# A nanobody against PqqD

The target was the pyrroloquinoline quinone biosynthesis protein PqqD from unclassified Theionarchaea, possibly a single domain of it.

Target sequence: MKAKLRKGVRIRPEAFGGVVQIKDGGAFQVDPIGFDIISQIKEGIEIDHIIKNMKEKYEDSPKVEEDIHKFTQKLVEEGVIEIEKE

Starting nanobody, numbered sequentially along the chain: QVQLQESGGGLVQAGGSLRLSCAASGRTSSIRLMGWFRQAPGKEREFVATISWASGSTYYTDSVKGRFTISRDNAKNTVYLQMNSLKPDDTAVYYCAAGNVFGVISTDEEDYDYWGQGTQVTVSS

The predicted pose of the binder on its target:
């Protein structure tokens, strides 16, 4: 399963994590963990591999997988990413 | 289900300080975000401050930056709001809120699933 940033979305690191600027000038704030995930999506890393990477960086638990799936759904809802069907 | 209990509100003179506490109980393992909102008489409830549970990252509304500090004690499942240099405009009912939205810093009430009853803060001039 692969996602990509929607057209016109820009990301910027900040001390609190990052800002995601969406087309019409809206902004969406993320924490450092969320920014790491979005940065991997921008690099073209598949969601399953992102989950593996984040489990290695943080505790290896089913909660990490659930959290990342919920986060990516939130990013879809906010217009930040789109999921490529394969 | 998560229950939230605020404490620490009261009456204070302008320039003074108060510290609010919010203790979470119940299914606290689902908490990903905790924050404070406030509602002044005749106004809509507004975002004040939030803290990411996993990262500890904080975010504040502009009018409180440099005066208010949000912090947490994970062992006690408690979040605090230290309010310094209080102004009459800070008078409001302060609500603690918790949400399960991972990876975000949210100022949107819809991202917070659980709410306390509120505690009154009154700042006299």
């Amino acid at each position: 399963m692969k996602a990509k940033l929607r057209k016109g979305v820009r990301i910027r690191p900040e001390a609190f994590g990052g800002v995601v600027q969406i087309k019409d000038g809206g902004a969406f704030q993320v924490d450092p963990i969320g920014f790491d995930i979005i940065s991997q999506i921008k690099e073209g890393i598949e969601i399953d591999h992102i989950i593996k990477n984040m489990k290695e960086k943080y505790e290896d638990s089913p909660k990490v997988e659930e959290d990342i799936h919920k986060f990516t759904q939130k990013l879809v809802e906010e217009g930040v990413i789109e999921i490529e069907k394969e | 289900q998560v229950q939230l209990q605020e404490s620490g509100g009261g009456l204070v003179q302008a320039g003074g300080s108060l510290r609010l506490s919010c203790a979470a109980s119940g299914r606290t393992s689902s908490i990903r975000l905790m924050g404070w909102f406030r509602q002044a008489p005749g106004k809509e409830r507004e975002f004040v401050a939030t803290i990411s549970w996993a990262s500890g990252s904080t975010y504040y509304t502009d009018s409180v930056k440099g005066r208010f500090t949000i912090s947490r004690d994970n062992a006690k499942n408690t979040v605090y709001l230290q309010m310094n240099s209080l102004k009459p405009d800070d008078t409001a009912v302060y609500y603690c809120a918790a949400g399960n939205v991972f990876g975000v810093i949210s100022t949107d009430e819809e991202d917070y699933d659980y709410w306390g009853q509120g505690t009154q803060v009154t700042v006299s001039s």

All structures and outcomes described here were computed from models of the complex and its interface, not measured.

## The CDR2 edge and the center of CDR3

The first design changed T to A at binder position 58, in CDR2. It ranked higher than the starting nanobody and became the incumbent, the best design so far. Both side chains only grazed target F16, so the contacts did not explain the gain.

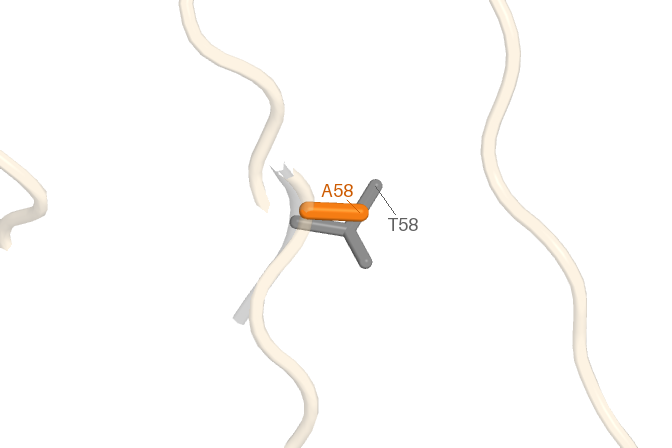
T to A at position 58, with no target residue near enough to draw; close-ups show old side chains in gray, new ones in orange and target residues in blue. Here and below, any dashes link polar atoms that lie close in one sampled model; some don't hold up in repeat predictions, and the text doesn't count them.

The next design combined S to Q at position 57, A to P at 58 and G to E at 103. The calculation strongly disfavored it, and no reliable binding pose emerged. In the incumbent, S57 hydrogen-bonded to the backbone of target F16, and G103 in CDR3 made a backbone-to-backbone hydrogen bond with target D31. Either could have been disturbed.

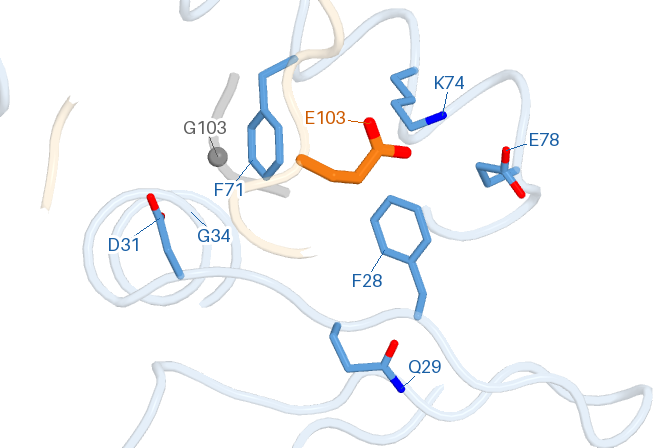
G to E at position 103, overlaid on the earlier pose, with target F28, Q29, D31, G34, F71, K74 and E78.

F to I at position 102, in CDR3, ranked higher and was carried forward. The phenylalanine had rested against target I33, D67 and F71. Isoleucine kept the first two, while binder V101 traded target K74 for F71. The smaller, branched side chain may have let the loop settle better against the target's helices.

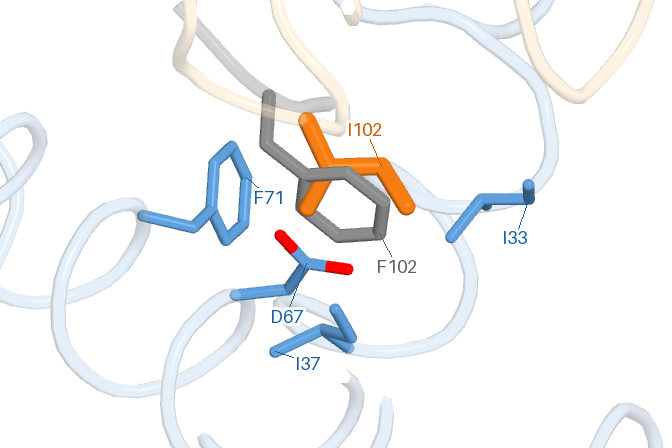
F to I at position 102, with target I33, I37, D67 and F71.

S to T at position 55, in CDR2, left the ranking essentially unchanged, and the incumbent stayed. Serine's hydrogen bond to target D31 gave way to packing against target P32 and I33. A polar contact lost and a nonpolar one gained may have balanced out.

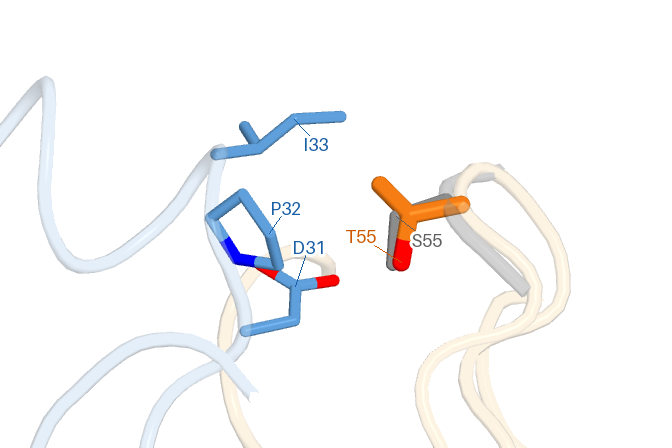
S to T at position 55, with target D31, P32 and I33.

## Around target Q29 to I33

Three adjacent substitutions came together: G to I at position 103, V to L at 104 and I to H at 105. This design ranked far lower and could not be placed on the target with confidence. In the incumbent, V104 lay against target F28 and F71, while I105 covered target F16 and Q29 through D31, pairing its backbone with Q29. Extra bulk or histidine's polarity might have upset this close fit.

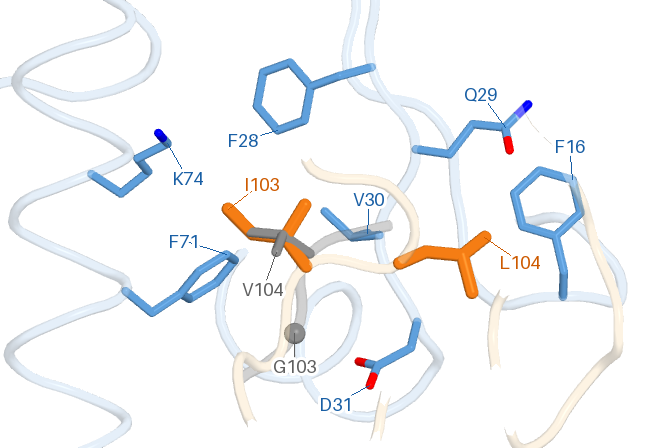
G to I at position 103 and V to L at 104, with target F16, F28, Q29, V30, D31, F71 and K74.

Within CDR2, S to D at position 52, S to T at 55 and A to E at 58 were heavily disfavored as a set. S52 had hydrogen-bonded to target D31, whereas aspartate put a second negative charge beside it. T55 touched target I33, E58 found no lasting partner, and binder S57 lost its bond to target F16. Repulsion was a plausible cause, though it was not tested alone.

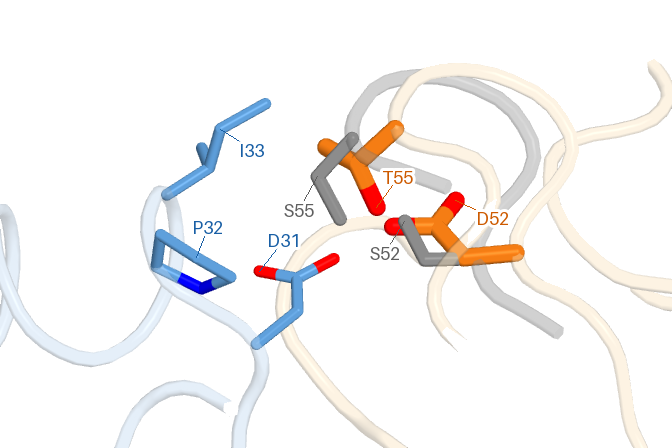
S to T at position 55 and S to D at 52, with target D31, P32 and I33.

N to E at position 100, in CDR3, ranked level with the incumbent and was not kept. Asparagine had only brushed target K70, and glutamate formed a salt bridge with it. Such a pair can repay little more than the cost of shedding water, which may explain the tie.

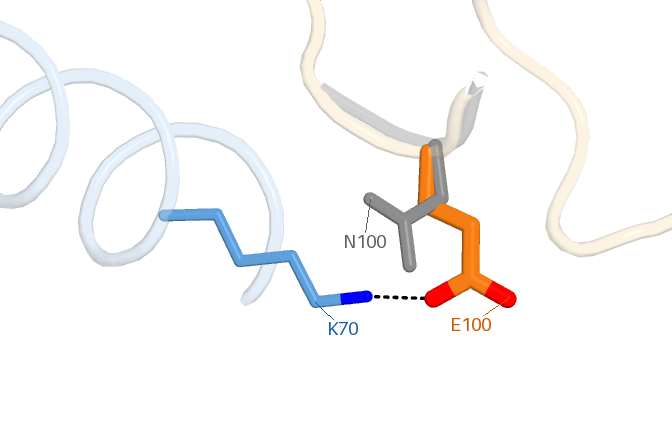
N to E at position 100, with target K70.

A design with S to W at position 55, Y to P at 59 and I to M at 105 fell far below the incumbent and yielded no dependable pose. It replaced the hydroxyl that bonded to target D31 and both side chains that lay against target F16 and Q29. Proline may also have distorted the binder's strand, but the effects could not be separated.

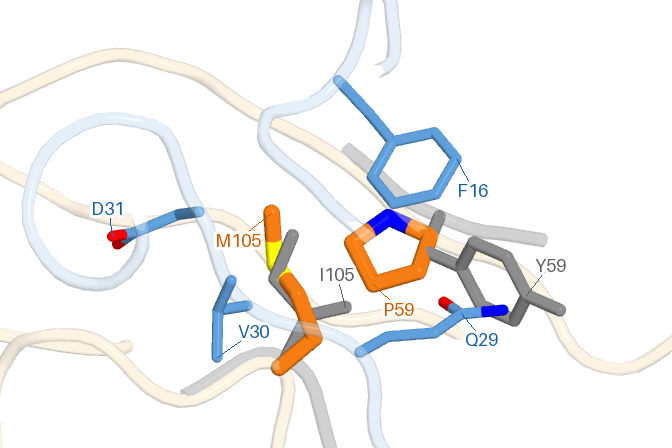
I to M at position 105 and Y to P at 59, with target F16, Q29, V30 and D31.

G to R at position 103, made alone, was strongly disfavored. No credible pose remained, even though arginine could in principle pair with target D31. Glycine's contact there ran through the backbone, suggesting that the loop approached too closely to accommodate a side chain comfortably.

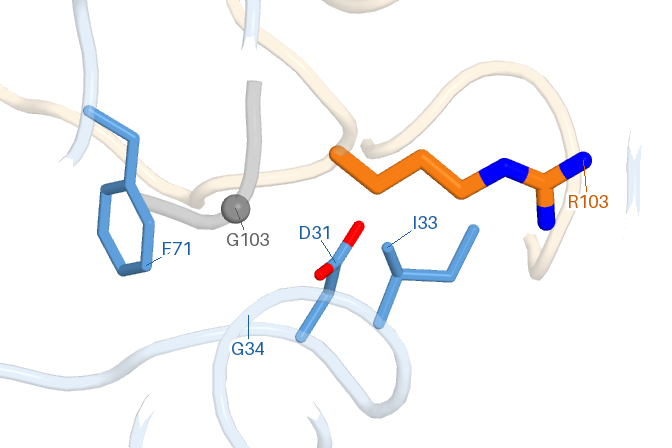
G to R at position 103, with target D31, I33, G34 and F71.

With S to I at position 55, G to S at 103 and V to I at 104, the design ranked much lower. Its placement was again uncertain. The added bulk was modest, but it affected two residues bonded to target D31 and one resting on target F28 and F71. Losing the glycine may have sufficed, although serine was not tried there alone.

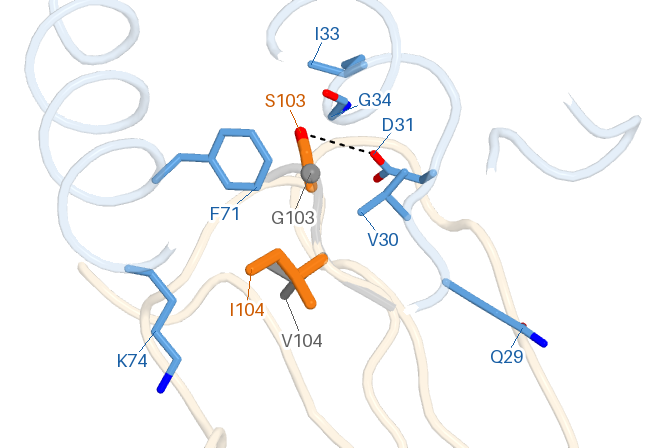
V to I at position 104 and G to S at 103, with target Q29, V30, D31, I33, G34, F71 and K74.

## The charged helix and the flanks of the site

D to Q at position 111, in CDR3, dropped the design far down the ranking. Aspartate had formed a salt bridge with target K74 while lying near the like-charged target E78. Glutamine scarcely reached K74, and binder V104 lost contact with target F28. That second change hinted at a disturbance spreading along the loop.

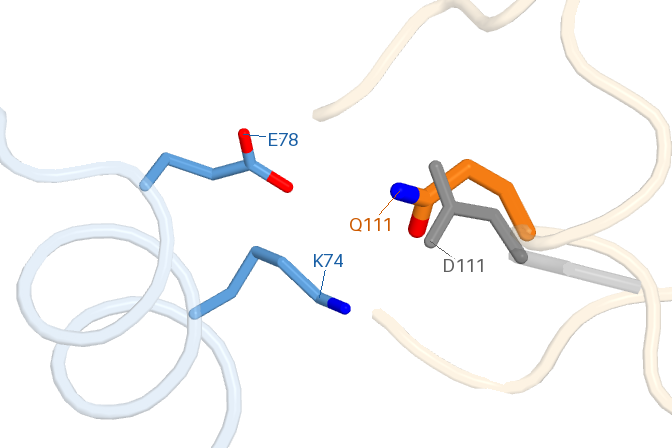
D to Q at position 111, with target K74 and E78.

The calculation also strongly disfavored the combination of R to E at position 32, A to L at 58 and D to S at 111. In CDR1, R32 had formed a salt bridge with target D67. Glutamate paired with target K63 instead, but faced D67 with a like charge. S111 hydrogen-bonded to target K74, and L58 only skimmed target F16. The charge reversal was a reasonable suspect, without being isolated.

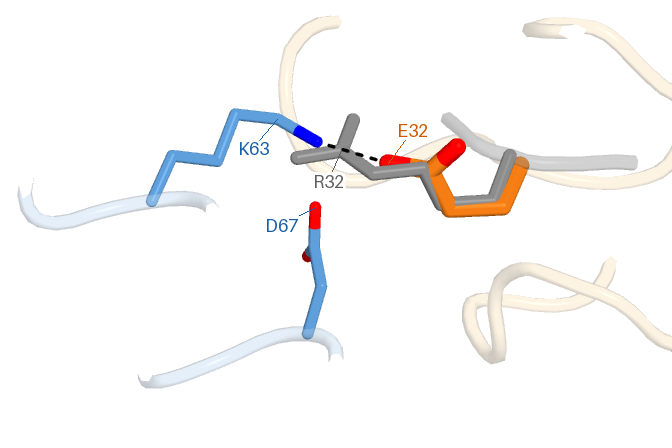
R to E at position 32, with target K63 and D67.

S to F at position 55 ranked far lower. The ring packed against target P32, I33 and Y58, and the hydrogen bond to target D31 disappeared. Since threonine had lost that bond without penalty, the ring's bulk seemed the likelier problem.

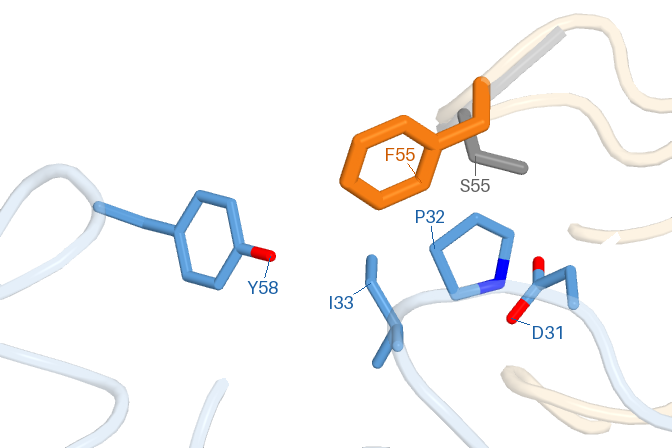
S to F at position 55, with target D31, P32, I33 and Y58.

D to G at position 111 was neither favored nor disfavored, and the incumbent remained. Glycine made no stable contact, giving up both the salt bridge to target K74 and the proximity to target E78. The bridge thus appeared dispensable, and its loss alone could not account for the glutamine result.

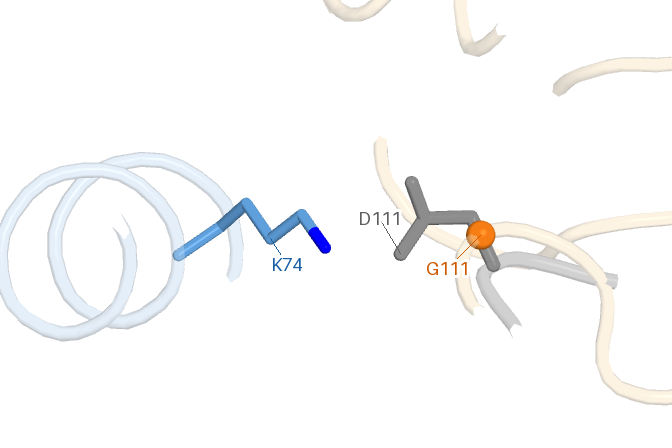
D to G at position 111, with target K74.

For S to D at position 29, in CDR1, the ranking hardly moved, and the substitution was set aside. A glancing contact with target K63 became a salt bridge. As at binder position 100, pairing with a lysine brought no evident benefit.

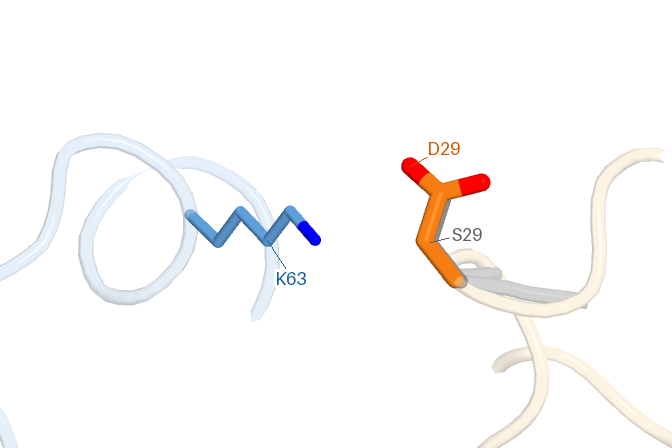
S to D at position 29, with target K63.

## Packing around target I33 and F71

Together, S to T at position 55, V to I at 101 and I to L at 105 were favored by the calculation, giving a new incumbent. T55 now both hydrogen-bonded to target D31 and packed against target P32 and I33. I101 kept target F71 and also reached K74, while L105 preserved the contacts of isoleucine. Binder D108 came near the like-charged target E78. Fuller packing may have outweighed this, but no single substitution could take the credit.

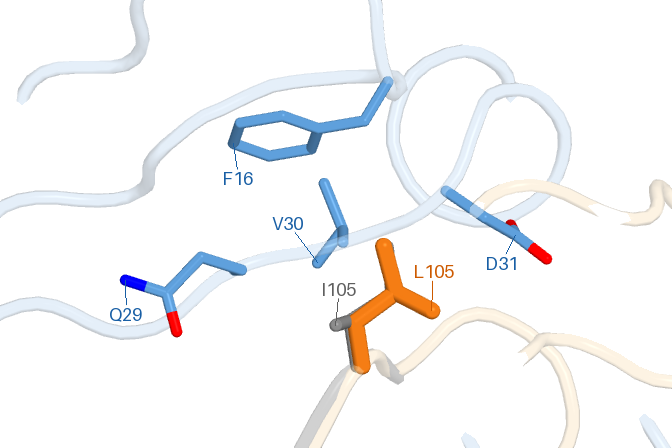
I to L at position 105, with target F16, Q29, V30 and D31.

G to L at position 103 ranked far below this incumbent. Leucine retained the backbone bond to target D31 and packed against target D31, I33, G34 and F71. However, binder I102 shifted from target I33 toward K70 and F71, and binder R32 lost its packing on target D67. The new side chain seemed to gain its contacts by displacing its neighbors.

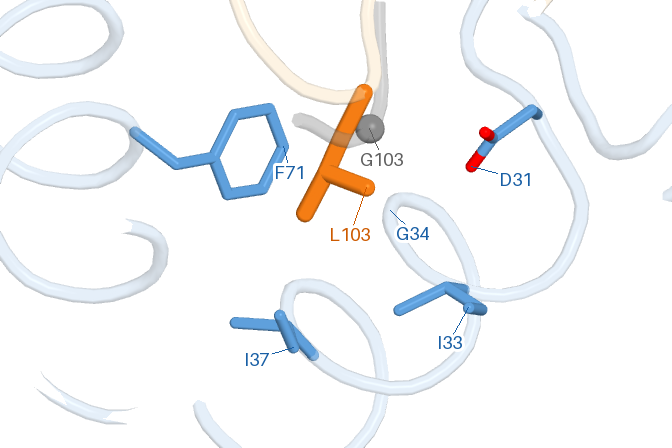
G to L at position 103, with target D31, I33, G34, I37 and F71.

## The interface as a whole

The best design carried S to T at position 55, T to A at 58, V to I at 101, F to I at 102 and I to L at 105. It ranked far higher than the starting nanobody, and its interface was predicted with confidence.

Its sequence: QVQLQESGGGLVQAGGSLRLSCAASGRTSSIRLMGWFRQAPGKEREFVATISWATGSAYYTDSVKGRFTISRDNAKNTVYLQMNSLKPDDTAVYYCAAGNIIGVLSTDEEDYDYWGQGTQVTVSS

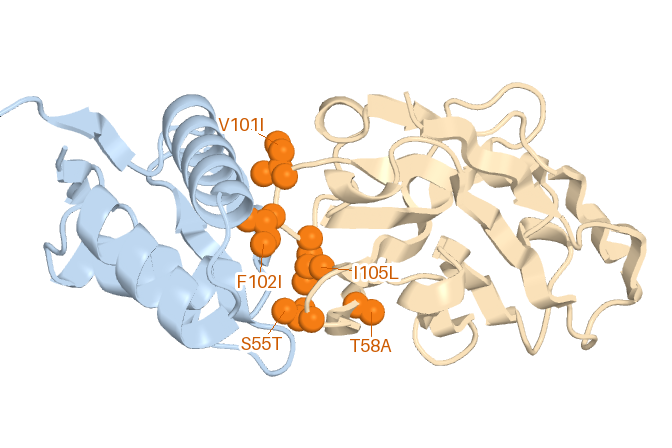
The whole final complex, with the target in pale blue, the binder in pale orange and side chains that differ from the start as orange spheres.

The predictions favored a CDR3 whose backbone bonded to target D31 and Q29 through binder positions 103 and 105. Every design that replaced G103 ranked far lower. Around that glycine, they favored medium-sized aliphatic side chains: I101, I102 and V104 against the helical surface of target I33, D67, F71 and K74, and L105 over target F16 and Q29 through D31.

In CDR2, the preferred design had small hydroxyl-bearing residues at positions 52, 55 and 57, bonded to target D31 and the F16 backbone, along with alanine at 58 and Y59 against target F16. It also retained binder R32 opposite target D67, and binder D111 opposite target K74, although glycine served about as well at 111.

The calculations argued against a side chain at binder position 103, an aromatic ring at 55 and glutamine at 111. Less certainly, they discouraged prolines at 58 and 59 and acidic residues facing target D31 or D67. Added salt bridges to target K63 or K70 offered no predicted advantage.